# Mutating a minibinder against an SRPBCC domain-containing protein

The target is an SRPBCC domain-containing protein from Streptomycetaceae.

Target sequence: MTKPLRYTVTIAASPKQVWDTLTTSEGTKATLFGCLIESSFAVGSRVDFVGYGPDGERIVQVYGDIEVFDPLKEFTYVQHPGAAHNEKHAETSCRMAHRLTPRGDSTELELTVDQWSDGNPAYEHAASSYPESDYLKGIKAQAETLAS

Starting binder: SREKELRKRLKEIQLKMIKELLDDPDADQEEIKKLEKEYENDKEDDINAALEIFFALMSQLKKSKNPHLQKLYKEVKNSPLFKQALRASGTLF

In silico complex, binder last:
């Protein structure tokens, strides 16, 4: 039975520096295996995490359906594997909720991952590492680089 | 297809991981036999079942105190196959 996973990390960077790490291609290239982020960021629109193959072919590696885009406060989307990787991408999902809270000169980032689709294999991977997350470690490192 | 090729490679490494885990008496034999049954019963052209079994077996390798199994864990985790599995499951991590 899947459970919500909740991560918290304190980052020695401003909310804007954390936000930029989440919402710009400079940030996503550093934290998401070189993926660019492509979106209008409108609620109800898609966010695409895009990679390029060795021949330059554009591949949507992962996509999300945006539920919240509240600058410097919350970025939430329902995440799916890209269609190129999984024919059942549409029903394979979980909700990624990123929330930022200023903490003096630092920022607290909370990630909640919930609403796991039935049989979502990402849960098995995430739960085996919980409470550690390479994703959050990468976000912390990149945002702190921007702050230094 | 990219998905069918990934499923084939996942099934191959699952068998290797199962064999190695069954040979270790300190591994959770009940869980590994459950995963072996799931591996044998996975006959659908459904990448999600293969991914779930793959990640569950990786978790069993990760937990192991056996240096040989830890070496196998690291080899698979650092392989292109592992990154492909992450993308196909929809995780960026």
């Amino acid at each position: 039975m899947t459970k919500p996973l909740r991560y918290t990390v304190t980052i020695a960077a401003s909310p804007k520096q954390v936000w930029d790490t989440l919402t710009t291609s400079e940030g996503t290239k550093a934290t998401l295996f070189g993926c660019l982020i492509e979106s209008s960021f409108a609620v109800g629109s898609r966010v695409d995490f895009v990679g390029y193959g060795p021949d330059g072919e554009r591949i949507v590696q992962v996509y999300g359906d945006i539920e919240v885009f509240d600058p410097l406060k919350e970025f939430t989307y329902v995440q799916h594997p890209g269609a190129a990787h999984n024919e059942k991408h549409a029903e394979t999902s979980c909700r990624m909720a990123h929330r930022l809270t200023p903490r003096g000169d630092s920022t607290e980032l909370e990630l909640t991952v919930d609403q796991w689709s039935d049989g979502n294999p990402a849960y098995e991977h995430a739960a085996s590492s919980y409470p550690e997350s390479d994703y959050l470690k990468g976000i912390k490192a990149q945002a702190e680089t921007l702050a230094s | 297809s990219r998905e069918k090729e990934l499923r084939k490679r996942l099934k191959e490494i699952q068998l290797k991981m199962i064999k190695e885990l069954l040979d270790d008496p300190d591994a959770d034999q009940e869980e590994i036999k459950k995963l072996e049954k799931e591996y044998e019963n996975d006959k659908e052209d459904d990448i999600n079942a293969a991914l779930e079994i793959f990640f569950a077996l990786m978790s069993q390798l990760k937990k192991s105190k056996n240096p040989h199994l830890q070496k196998l864990y690291k080899e698979v985790k650092n392989s292109p196959l592992f990154k492909q599995a992450l993308r196909a499951s929809g995780t960026l991590f």

Every structure and outcome here comes from a model's prediction, not from an experiment.

## Variant 1: F93->D

Q: The starting binder is the first working design. Its final residue, F93, rests against target L32, M96 and Y135 and hydrogen-bonds through its backbone to H125. Does F93->D strengthen or weaken the complex?

A: Neither, in the prediction, so F93 stays. D93 contacts target Y135 and hydrogen-bonds to its backbone, perhaps offsetting the lost hydrophobic contact.

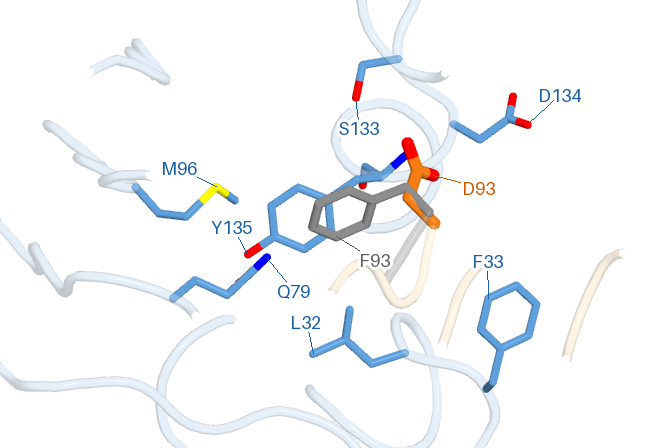
F93->D near target L32, M96 and Y135, with the old side chain gray, the new one orange and target residues blue. In every panel, a dashed line is a polar contact in that particular model; some don't hold up in repeat predictions, and the text doesn't count them.

## Variant 2: F93->L

Q: How would binding shift if the same ring, lying against target L32, M96 and Y135, underwent F93->L?

A: It would probably not shift, and the mutation is set aside. L93 touches target Y135, and their backbones hydrogen-bond. An aromatic ring seems dispensable here.

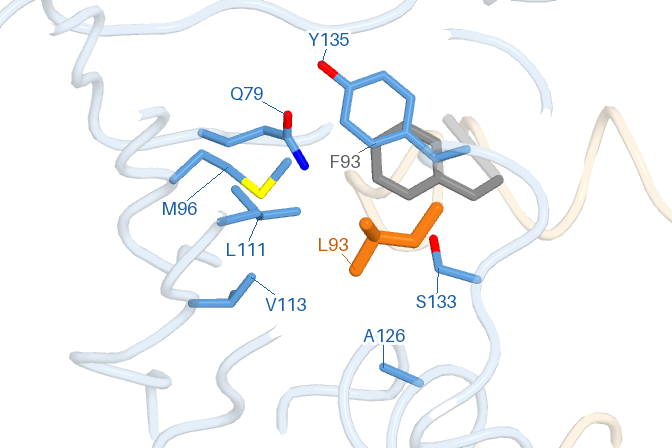
F93->L with target M96, S133 and Y135.

## Variant 3: R87->I

Q: Binder R87, in helix 5, hydrogen-bonds to target Q61 and lies against Q61 and H85. What does R87->I do to affinity?

A: It raises predicted affinity, and this variant becomes the working design. I87 keeps both neighbors without the hydrogen bond. Elsewhere, binder E3 reaches target H85, while binder L92 loses target F49. A compact hydrophobic side chain may fit here more cheaply than a flexible, charged one.

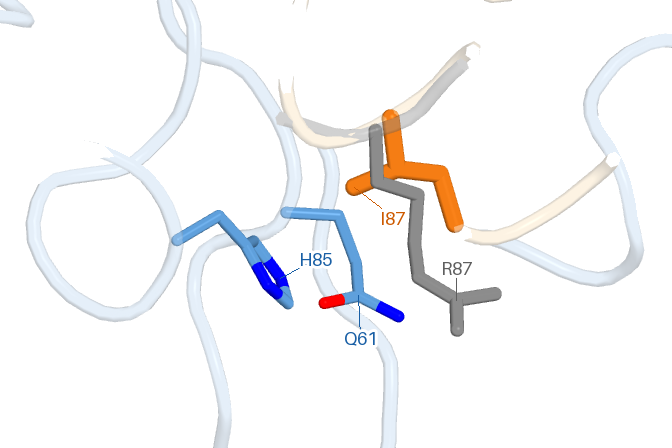
R87->I with target Q61 and H85.

## Variant 4: T91->S

Q: Binder T91, in the terminal loop, touches target A122. Is there any binding benefit from T91->S?

A: No benefit or harm is predicted, so T91 remains. Serine still touches A122, suggesting that threonine's extra methyl group adds little.

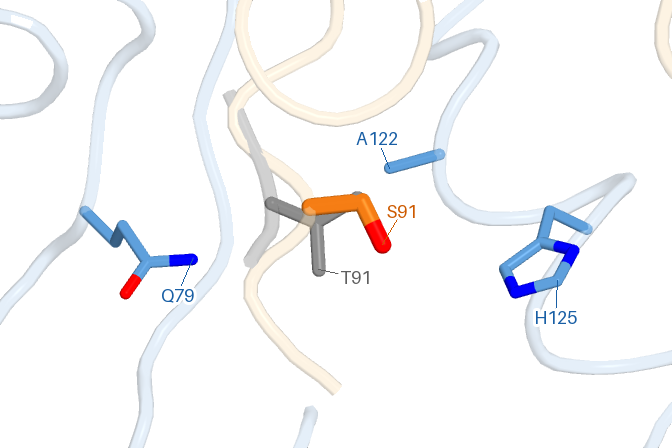
T91->S with target Q79, A122 and H125.

## Variant 5: N48->E

Q: Binder N48, in helix 3, hydrogen-bonds to target N86 and T92 and sits against P121. Does N48->E help or harm binding?

A: It harms predicted binding, and N48 is kept. E48 has the same partners, so the contacts do not explain the loss. Possibly a charged group costs more to strip of water than a neutral amide.

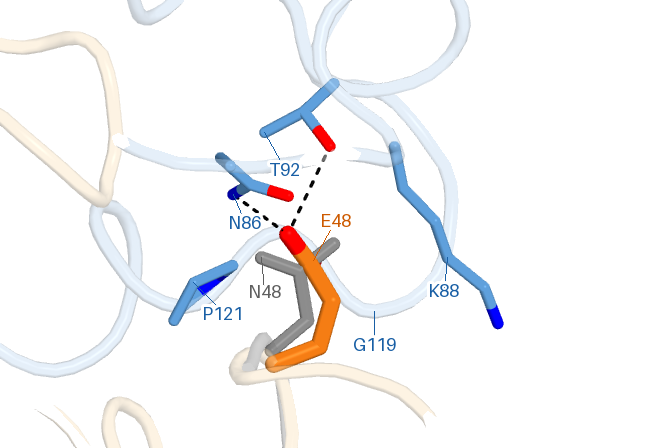
N48->E with target N86, T92 and P121.

## Variant 6: E52->H

Q: Binder E52, in helix 3, meets target P121 and lies near the similarly charged E124. Does E52->H strengthen or weaken the complex?

A: The model suggests neither, so E52 stays. H52 only grazes target P121 and E124. Any relief from repulsion may be canceled by looser packing.

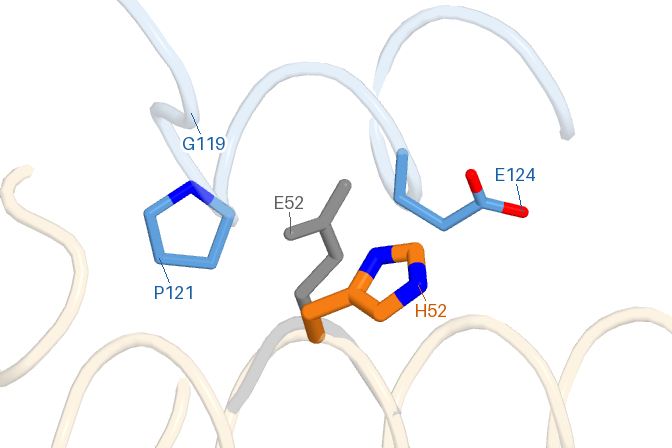
E52->H with target G119, P121 and E124.

## Variant 7: F93->D

Q: In the working design, which now carries I87, binder F93 touches target M96 and Y135. How would binding shift with F93->D?

A: It would probably strengthen, and the working design adopts D93. The aspartate contacts target S133 and Y135, hydrogen-bonding to S133 and to the backbone of D134 and Y135. Binder I87 also gains target F33, and binder L92 regains F49.

The same mutation made no clear difference alongside R87. In the I87 background, the ring has less contact to give up and the carboxylate finds more partners, which may explain the difference.

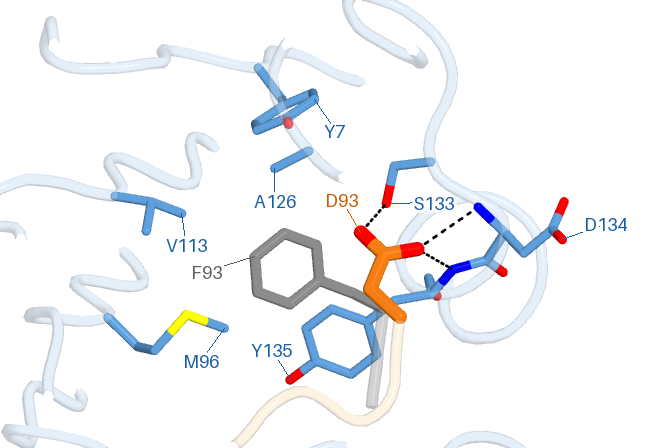
F93->D with target M96, S133, D134 and Y135.

## Variant 8: F82->N

Q: Binder F82, in helix 5, leans on target H125. What does F82->N do to affinity?

A: Predicted affinity is about unchanged, and F82 is retained. N82 has no lasting contact with the target, so the ring's contact seems to contribute little.

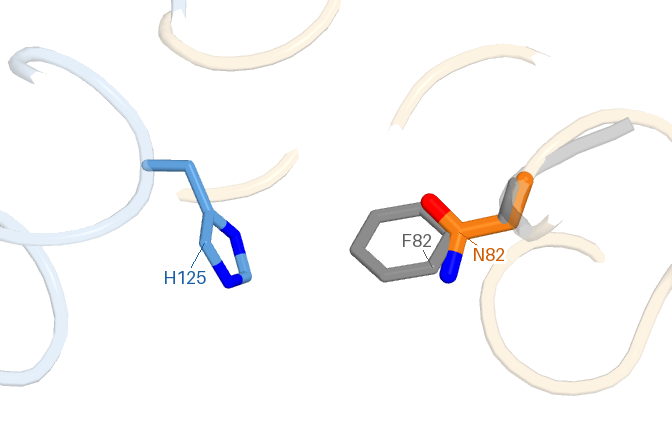
F82->N with target H125.

## Variant 9: F55->D

Q: Binder F55, in helix 3, lies across target P121, E124 and H125. Does F55->D bring any binding benefit?

A: None. It is a large predicted liability, and F55 stays. D55 still touches target E124 and H125 and hydrogen-bonds to the H125 backbone, but loses P121. Removing a broad hydrophobic surface while placing a negative charge beside E124 probably outweighs the new bond.

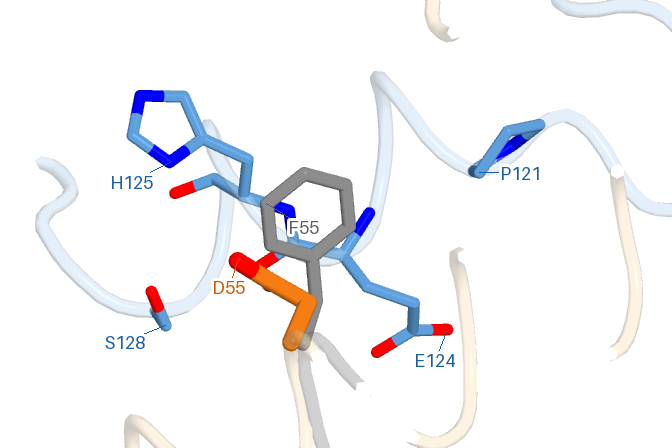
F55->D with target P121, E124 and H125.

## Variant 10: K83->F

Q: Binder K83, in helix 5, rests on target F33. Does K83->F help or harm binding?

A: Neither, as modelled, so K83 remains. F83 also meets target F33, while binder I87 loses that contact. Lysine's hydrocarbon stem may already supply enough packing.

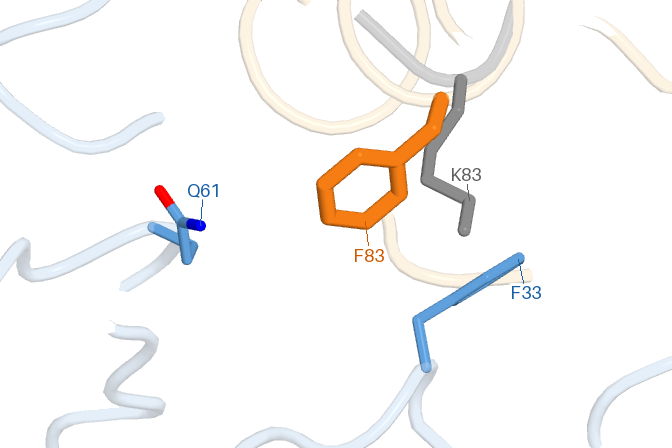
K83->F with target F33 and Q61.

## Variant 11: D46->S

Q: Binder D46, in a loop, touches target K88 and forms a salt bridge with it. Does D46->S strengthen or weaken the complex?

A: It is predicted to do neither, and D46 is kept. S46 still touches K88, without the charge pairing. Water may compete well enough to make that salt bridge worth little.

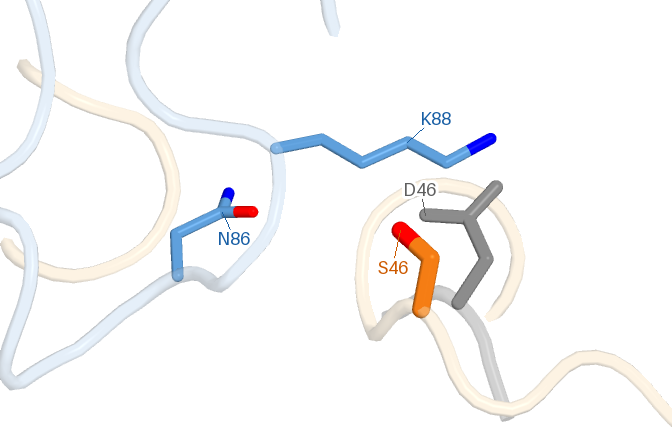
D46->S with target N86 and K88.

## Variant 12: S89->D

Q: Binder S89, at the end of helix 5, sits against target P121 and A122. How would binding shift with S89->D?

A: It would likely weaken sharply, so S89 stays. D89 keeps both neighbors, but binder D46, L92 and D93 lose packing with target K88, F49 and S133, respectively. A larger, charged group against this nonpolar pair may be poorly solvated and may unsettle the terminal loop.

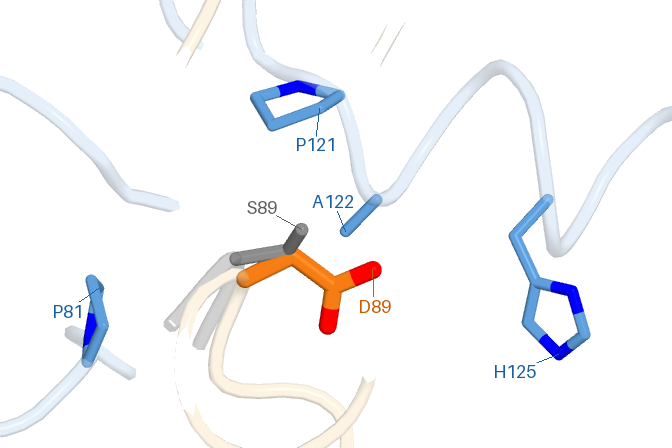
S89->D with target P81, P121, A122 and H125.

## Variant 13: I47->V

Q: Binder I47, in helix 3, only brushes target H85 and N86. What does I47->V do to affinity?

A: Computed affinity stays about the same, and the mutation is dropped. V47 brushes the same pair, so there was probably little contact to lose.

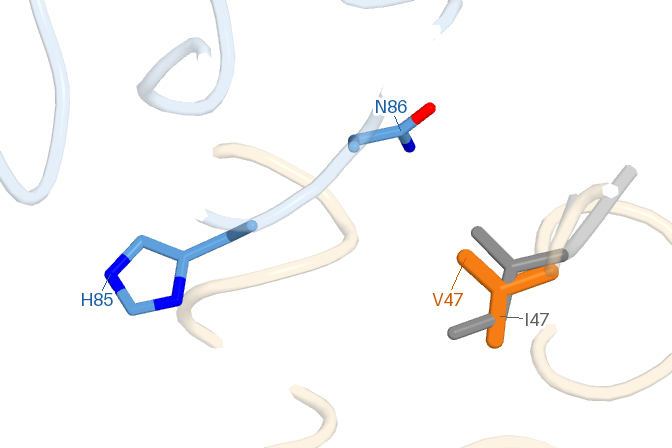
I47->V with target H85 and N86.

## Variant 14: I47->L

Q: Starting from that same light contact between binder I47 and target H85 and N86, is there any binding benefit from I47->L?

A: No benefit or harm is expected, so I47 remains. L47 settles more firmly against target N86, while binder E3 loses target H85. The position seems indifferent among these aliphatic side chains.

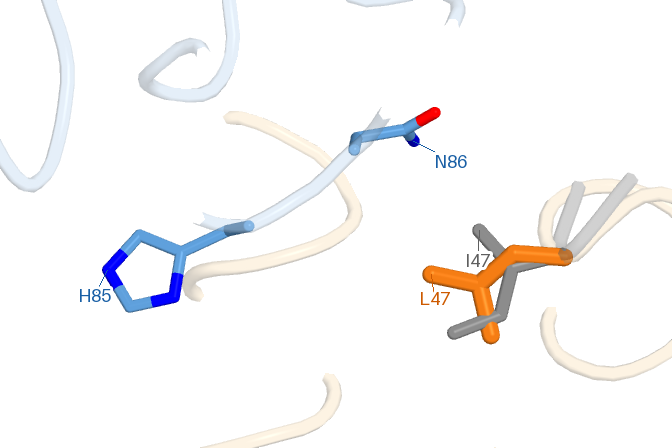
I47->L with target H85 and N86.

## Variant 15: F82->H

Q: Binder F82 still contacts target H125. Does F82->H help or harm binding?

A: Neither, by prediction, and F82 stays. H82 makes only glancing contact with H125. Together with the asparagine variant, this suggests that position 82 is peripheral.

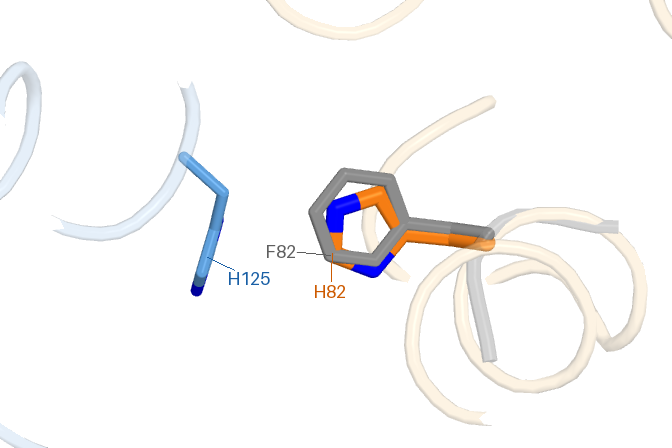
F82->H with target H125.

## The resulting design

The best design overall carries R87->I and F93->D. It is predicted to bind better than the starting binder, with a confidently modelled interface.

Final binder: SREKELRKRLKEIQLKMIKELLDDPDADQEEIKKLEKEYENDKEDDINAALEIFFALMSQLKKSKNPHLQKLYKEVKNSPLFKQALIASGTLD

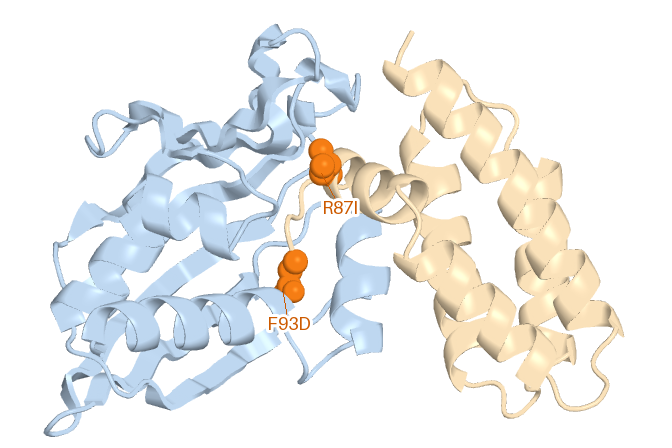
The final complex, with the target pale blue, the binder pale orange and the side chains changed from the start as orange spheres.

## What this target wants from a binder

The predictions favor careful coverage of the target's helical stretch from P121 to H125. Keep binder F55, large and hydrophobic, across it, and binder S89, small and uncharged, against P121 and A122. Aspartate at either position brings a large predicted loss. At binder position 48, neutral asparagine is preferred to glutamate for hydrogen bonding to target N86 and T92.

At binder position 87, the predictions favor isoleucine over arginine against target F33, Q61 and H85. With I87 present, they favor aspartate at binder position 93, accepting hydrogen bonds from target S133 to Y135. Binder L86 and L92 add hydrophobic contacts around target F33, though neither is tested by mutation.

Binder positions 46, 47, 52, 82, 83 and 91 tolerate the substitutions tried, with no clear predicted gain. Above all, avoid negative charge against the surface around target P121, and weigh each mutation in the background that will carry it.